Interviewer: What is the target, and where is its site?

Designer: It is an ArsR family DNA-binding transcriptional regulator from Actinomycetes. The site spans two helices and the loop between them, mixing hydrophobic and charged side chains.

Interviewer: The target sequence is: MTQHTATRDTAPGAPGPEASGAARCPADGTVPGQDGQDGQEVAELSPAVHAFLKALASPARQRVMLLFARGAELTVGQVAEATGLAQPRASEQLAELRRGGILTSRKDGKTVLHRADKRASAAALAELQAYLQHCC

The binder, a nanobody, starts as: QVQLVESGGGVVQPGRSLRLSCAASGFISDVLLMGWYRQAPGKQRELVASIFVYVGTINYADSVKGRFTISRDNSKNTMYLQMNSLKPEDTAVYYCATFILYGRDYPAYWGQGTQVTVSS

The two are predicted to dock like this:
């Protein structure tokens, strides 16, 4: 019986802010319309998952990710060489992938090497999965 | 080690076609990326087309989409670039390259390049 998801509105009091606070689904996106108000109650993904999704959402970054298959470790210069990006542009893409937990880096002398961050990626995926299981 | 030899460059009029070939010898099986790059005088080398071998994804520079087609013939260890509707802006030295995984290293191997000149 998968069709009964609406147990009715939870409480008659202001459904968003005064609801039990146990809402686990994304908010309906309703915003009070006032910038100075922090009244936007949104059941949002954690900052870590948000950064993860943002990093994945670019086809260009998805292509960069493919360079790190099978344990490859690359410098910014090697990424730039393989993708044809200018080095500052490649650096920006790598920074976004690090912020999203998809890549990590380490210093080797004066060189910075990037590689896939399997642990952080798995954590972000697990959080996303838990979120979706409660909302959807 | 891998050696790459390009061929098929030349001088052509705008609107014409050329087909570039890149023959590889000593090729190893852990190729992650292969592709065509070009460099016009005074400019940085730029990607033209690439194949991510592991997943089969092909990527084209916006400037060549719909005009150029990359392909490979695994039986001959050869990669091709079919270049249609050539424009003067396509004038450059064209290089093929392979990027392979060796342990954790990611060495790149480049051909010596073949000149393509598109002029009236």
């Amino acid at each position: 019986m998968t069709q009964h998801t609406a147990t009715r509105d939870t409480a008659p009091g202001a459904p968003g802010p005064e609801a039990s606070g146990a809402a686990r689904c994304p908010a309906d996106g309703t915003v009070p319309g006032q910038d100075g108000q922090d009244g936007q109650e949104v059941a949002e993904l954690s900052p870590a998952v948000h950064a993860f999704l943002k990093a994945l959402a670019s086809p260009a970054r998805q292509r960069v990710m493919l360079l790190f298959a099978r344990g490859a470790e690359l410098t910014v210069g090697q990424v730039a060489e393989a993708t044809g990006l200018a080095q500052p542009r490649a650096s920006e893409q790598l920074a976004e992938l690090r912020r999203g937990g998809i890549l990590t880096s380490r210093k080797d002398g004066k060189t910075v090497l990037h590689r896939a961050d399997k642990r952080a990626s798995a954590a972000a995926l697990a959080e996303l999965q838990a979120y979706l299981q409660h909302c959807c | 080690q891998v050696q790459l030899v390009e061929s098929g460059g030349g001088v052509v009029q705008p609107g014409r076609s050329l087909r570039l070939s890149c023959a590889a010898s000593g090729f190893i099986s852990d190729v992650l990326l292969m592709g065509w790059y070009r460099q016009a005088p005074g400019k940085q080398r730029e990607l033209v087309a690439s194949i991510f071998v592991y997943v089969g994804t092909i990527n084209y520079a916006d400037s060549v989409k719909g005009r150029f087609t990359i392909s490979r013939d695994n039986s001959k260890n050869t990669m091709y670039l079919q270049m249609n509707s050539l424009k003067p802006e396509d004038t450059a030295v064209y290089y093929c390259a392979t990027f392979i995984l060796y342990g954790r290293d990611y060495p790149a191997y480049w051909g010596q390049g073949t000149q393509v000149t598109v002029s009236s």

Designer: All structures and outcomes here are computed predictions, not measurements. Numbering runs sequentially along each chain, and mutations are always in the binder.

Interviewer: Does F52L/Y106W help or hurt?

Designer: F52, in CDR2, rests against target R63, L66 and L67, and Y106, in CDR3, against target L74. The pair hurts predicted binding badly. No reliable pose emerges, so neither mutation can be singled out.

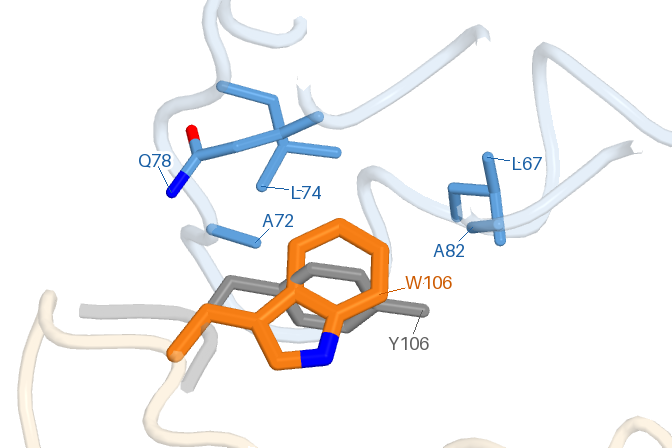
Y106W is shown near target L67, A72 and L74, with the old side chain gray, the new one orange and target residues blue. Only one of the repeated predictions is pictured each time, with dashes for its possible hydrogen bonds; only those that persist from model to model count as bonds in the text.

Interviewer: How would you characterise the impact of F52M/Y54K on the bound state?

Designer: F52 covers that same helical patch, while Y54, also in CDR2, lies against target R70 and hydrogen-bonds to it. The modelled bound state is greatly destabilised. The binder's placement becomes uncertain, perhaps because two rings are lost and a positive charge arrives near an arginine.

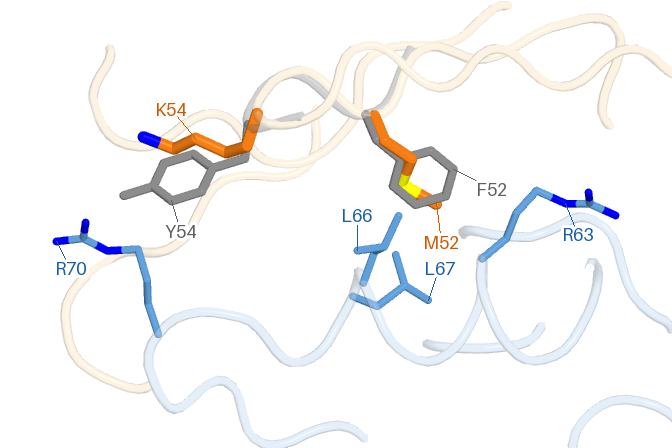
F52M/Y54K is shown with target R63, L66, L67 and R70.

Interviewer: Is Y54D/F99K a gain-of-affinity change?

Designer: Y54 meets target R70, and F99, in CDR3, lies on target E81 and A82. No, predicted affinity falls sharply. There is no dependable pose, suggesting that apparently complementary charges cannot replace the packing of these rings.

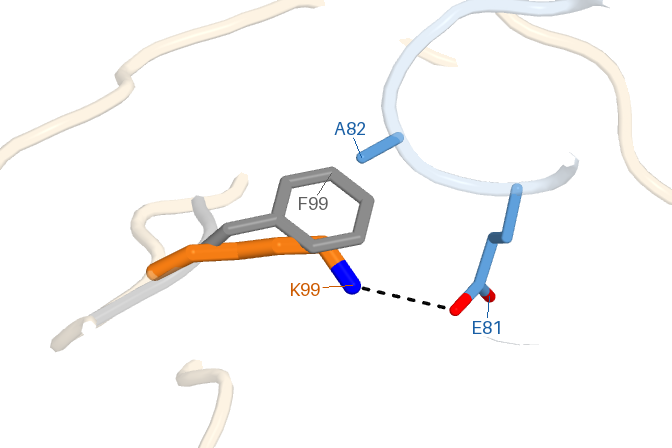
F99K is shown with target E81 and A82.

Interviewer: Do the opposite charges, Y54R/F99D, help or hurt?

Designer: The same rings go, one from target R70, the other from target E81 and A82. This hurts predicted binding severely. Again no pose is trustworthy. Repulsion may contribute, but since both charge arrangements fail, lost packing is the simpler inference.

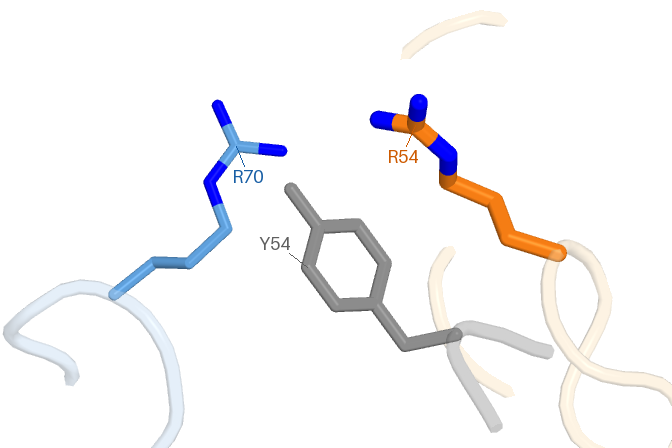
Y54R is shown beside target R70, with the variant laid onto the parent's pose.

Interviewer: What does F52I/G56N/T57D do to the bound state?

Designer: F52 touches target R63, L66 and L67, while its CDR2 neighbours G56 and T57 make no lasting contact. The predicted bound state is stabilised, and this design becomes the parent sequence. D57 forms a salt bridge with target R63 and joins I52 against target L66; N56 has no steady partner. Binder L32 reaches target L67, Y54 shifts its packing from target R70 toward L66, and binder L33 leaves target A82. The new salt bridge plausibly helps, though no mutation is isolated.

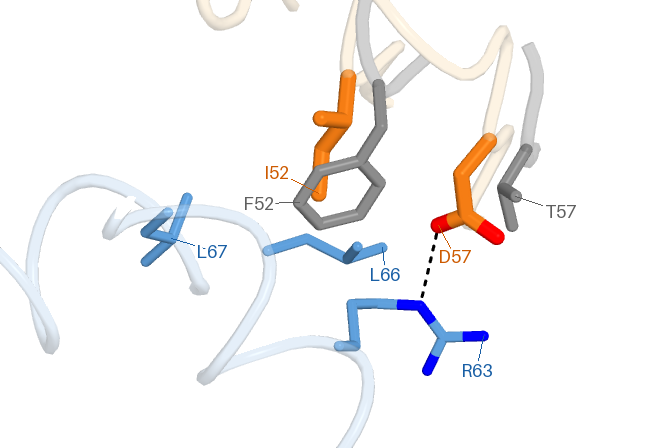
F52I/T57D is shown with target R63, L66 and L67.

Interviewer: Does Y54S/N59E raise affinity?

Designer: Y54 now lies on target L66 and A69 and hydrogen-bonds to the L66 backbone. N59, in CDR2, touches target R63. No, computed affinity drops steeply. The pose is unresolved; serine may be too small to replace the ring, although E59 could share the blame.

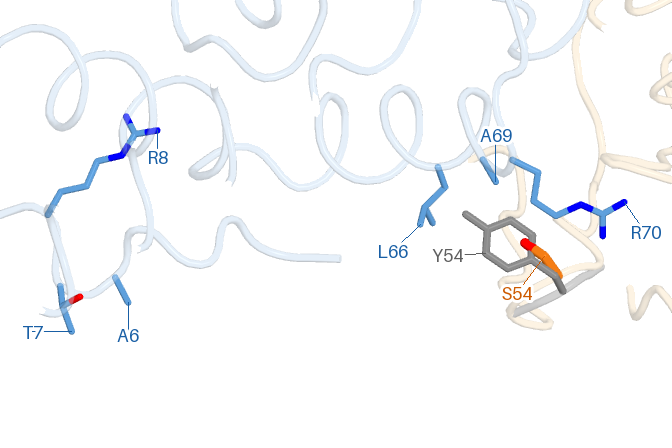
Y54S is shown with target residues including L66, A69 and R70.

Interviewer: Does D57F/G103A help or hurt?

Designer: D57 pairs with target R63 and touches L66, while G103, in CDR3, only grazes target R70. It hurts greatly in the prediction. No convincing pose remains. Losing a polar partner for the arginine could matter, as could restricting a flexible glycine.

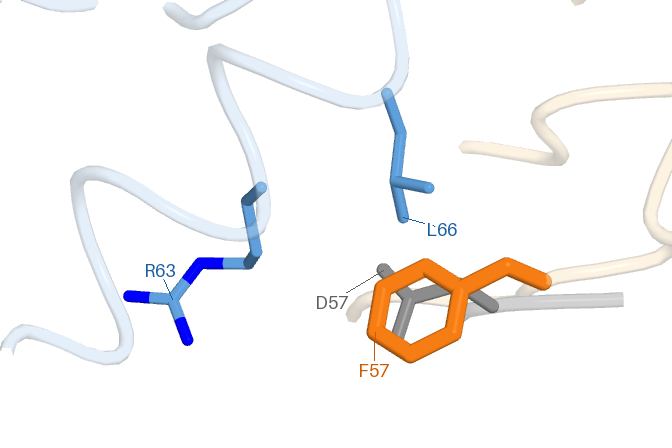
D57F is shown with target R63 and L66.

Interviewer: How does D57N/F99G/G103S affect the bound state?

Designer: It replaces the aspartate paired with target R63, the ring on target E81 and A82, and the glycine near target R70. The modelled bound state is strongly destabilised. Contacts cannot be assigned, but removing the whole side chain at binder position 99 is one likely cost.

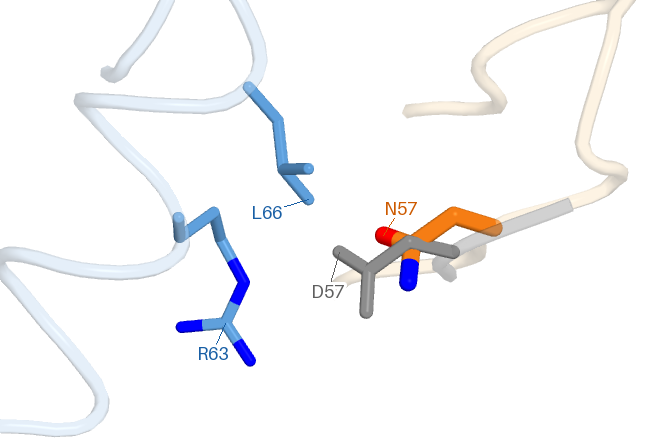
D57N is shown with target R63 and L66, with the variant laid onto the parent's pose.

Interviewer: Is N59W/R104V a gain-of-affinity change?

Designer: N59 touches target R63. R104, in CDR3, holds target E73 through packing, a salt bridge and a backbone-to-backbone hydrogen bond, but sits near the target's positive R106. Yes, predicted affinity improves, making this the parent sequence. W59 lies against target R63. V104 keeps the packing and backbone bond, shedding both charge interactions.

In the framework, R45 gains a salt bridge to target E81, Y37 moves its hydrogen bond from the target's A82 backbone to that of E81, and W110 loses its hydrogen bond to E81. Binder L33 regains target A82. Broader cover of the arginine by tryptophan may contribute, as may these rearrangements.

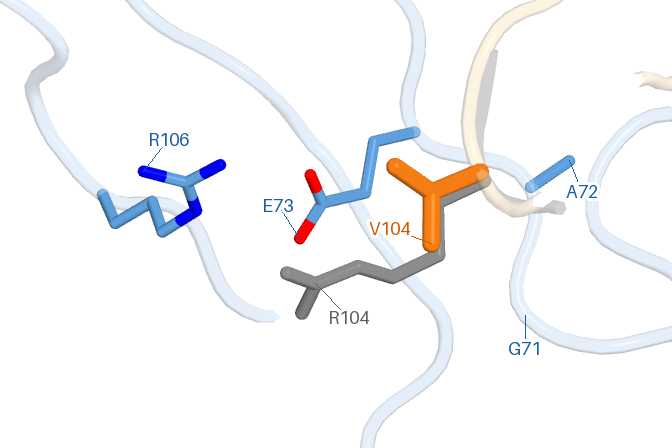
R104V is shown with target G71, A72, E73 and R106.

Interviewer: Does L32Y/S50D/Y54L help or hurt?

Designer: L32, in CDR1, brushes target L67; S50, in CDR2, hydrogen-bonds to target R63; and Y54 sits on target L66 and A69. It hurts expected binding heavily. Without a credible pose, crowding at position 32, a misplaced charge at 50 and the missing ring at 54 all remain possible causes.

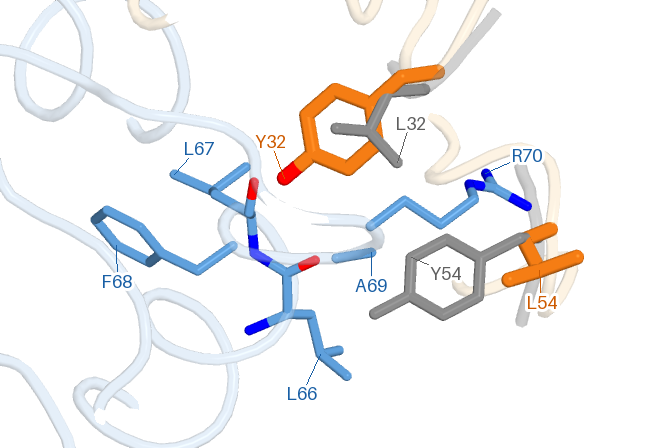
Y54L/L32Y is shown with target L66, L67, A69 and R70, with the variant laid onto the parent's pose.

Interviewer: How would you characterise the bound state with Y54F/I58L/Y106R?

Designer: Y54 bonds to the target's L66 backbone, I58 in CDR2 skims target R63, and Y106 covers target L74. The predicted bound state is greatly destabilised. F54 rests on target R70, L58 still skims R63, and the new arginine finds no steady contact. Binder V104 loses target E73 and meets target L113 instead. Losing a hydrophobic anchor at binder position 106 probably dislodges CDR3.

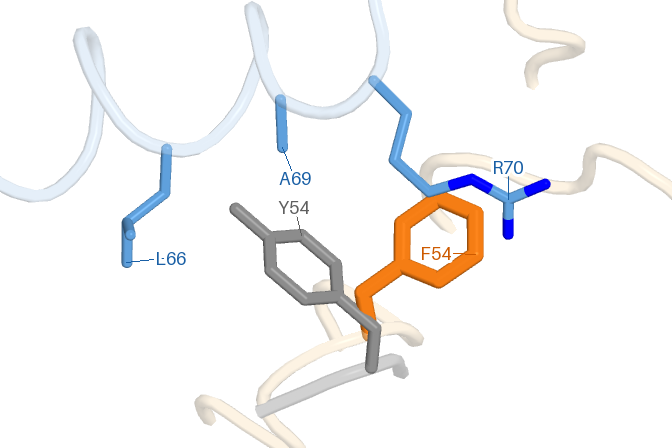
Y54F is shown with target L66, A69 and R70.

Interviewer: Does D30E/Y106F increase affinity?

Designer: D30, in CDR1, forms a salt bridge with target R70, and Y106 touches target L74. No, predicted affinity is about unchanged, and the parent sequence stays. Both contacts survive, so the acid's length and this tyrosine's hydroxyl seem to matter little.

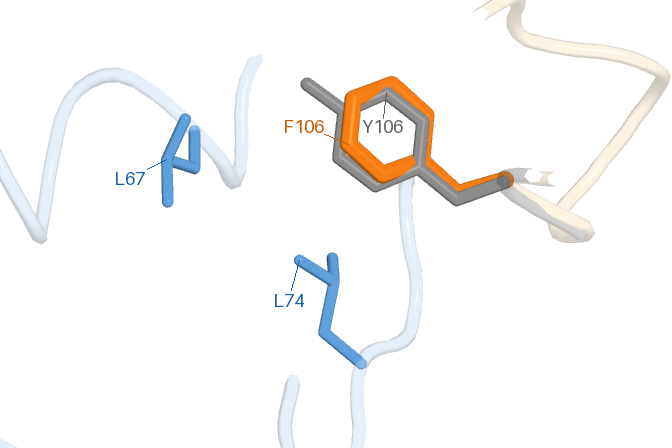
Y106F is shown with target L67 and L74.

Interviewer: Does V104K/Y106L help or hurt?

Designer: V104 lies against target E73 and bonds to its backbone, while Y106 meets target L74. It helps predicted binding, and this design becomes the parent sequence. K104 keeps those contacts and adds a salt bridge to E73, despite the nearby target R106. L106 still touches target L74. Either the charge pair or leucine's fit could explain the gain, though an earlier design improves while losing that bridge.

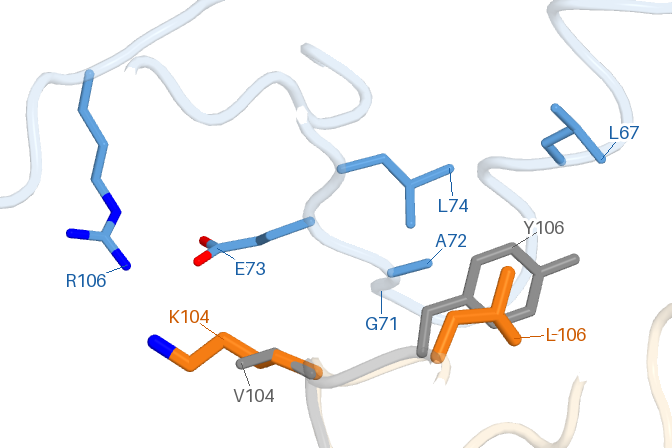
V104K/Y106L is shown with target E73, L74 and R106.

Interviewer: What is the impact of S50F/G103A on the bound state?

Designer: S50 hydrogen-bonds to target R63, and G103 lightly touches target R70. The computed bound state is severely destabilised. F50 presses on R63 without that bond, and A103 has no stable contact. Binder L33 loses target A82 and R45 loses target E81, while Y37 and W110 revert to their starting hydrogen bonds. Binder D105 gains one to target Q78. The bulky ring may shift the binder, but every design replacing G103 also fares badly.

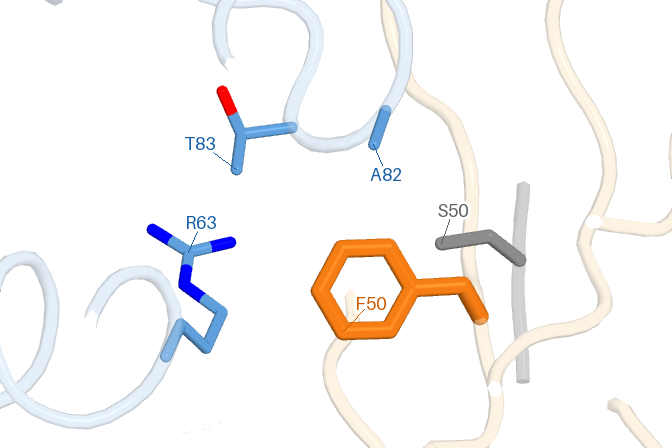
S50F is shown with target R63, A82 and T83.

Interviewer: Is Y54F/D57S/K104R a gain-of-affinity change?

Designer: Y54 bonds to the target's L66 backbone, while D57 and K104 form salt bridges with target R63 and E73, respectively. No, modelled affinity is roughly unchanged, and the parent sequence stays. F54 lies on target A69 and R70, S57 hydrogen-bonds to target R63, and R104 keeps the bridge to target E73. Apparently a small polar residue can serve at 57. Phenylalanine also seems acceptable at 54, which points toward Y106R or I58L in the earlier loss.

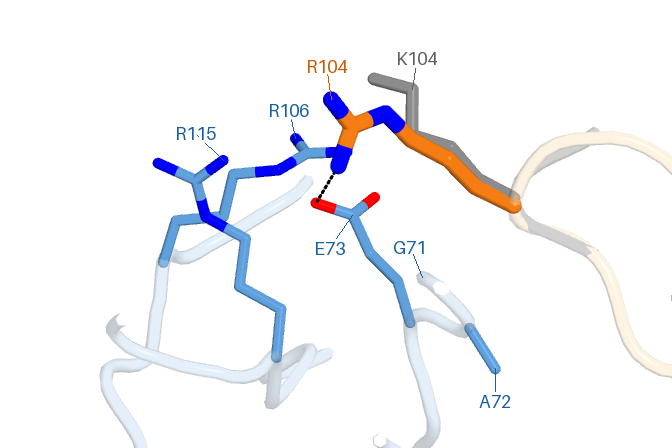
K104R is shown with target E73, R106 and R115.

Interviewer: Which design is best overall?

Designer: The one carrying F52I/G56N/T57D/N59W/R104K/Y106L relative to the start, which it far surpasses in predicted binding, with a confidently modelled interface. Its sequence is: QVQLVESGGGVVQPGRSLRLSCAASGFISDVLLMGWYRQAPGKQRELVASIIVYVNDIWYADSVKGRFTISRDNSKNTMYLQMNSLKPEDTAVYYCATFILYGKDLPAYWGQGTQVTVSS

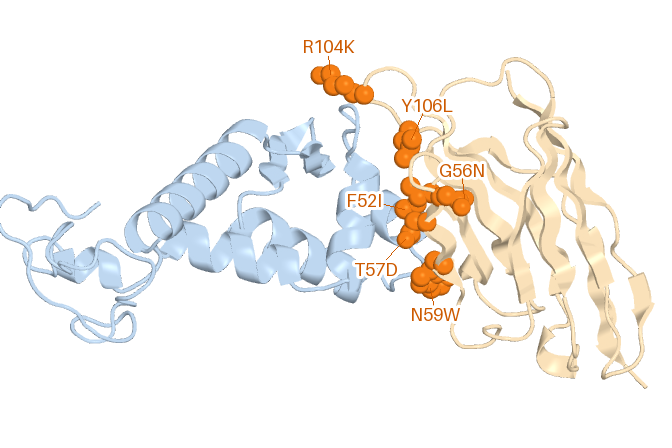
The final complex is shown with the target pale blue, the binder pale orange and side chains that differ from the start as orange spheres.

Interviewer: What does this target want from a binder?

Designer: The predictions favor surrounding target R63 with serine at binder position 50, aspartate or serine at 57 and tryptophan at 59. Beside them, binder I52, V55 and an aromatic ring at 54 cover the target surface around L66 and A69, while an acid at 30 pairs with target R70.

In CDR3, they favor F99 against target E81 and A82, L101 against target R70 and A72, and a hydrophobic residue such as leucine at 106 against target L74. Position 104 does well with a backbone bond to target E73, and lysine or arginine adds a salt bridge. Framework Y37, R45 and W110 engage target E81.

They disfavor removing the rings at 54 and 99, bulk at 50 or 57, charge at 106 and replacing G103. Those mutations all come in combinations, so each individual warning remains an inference.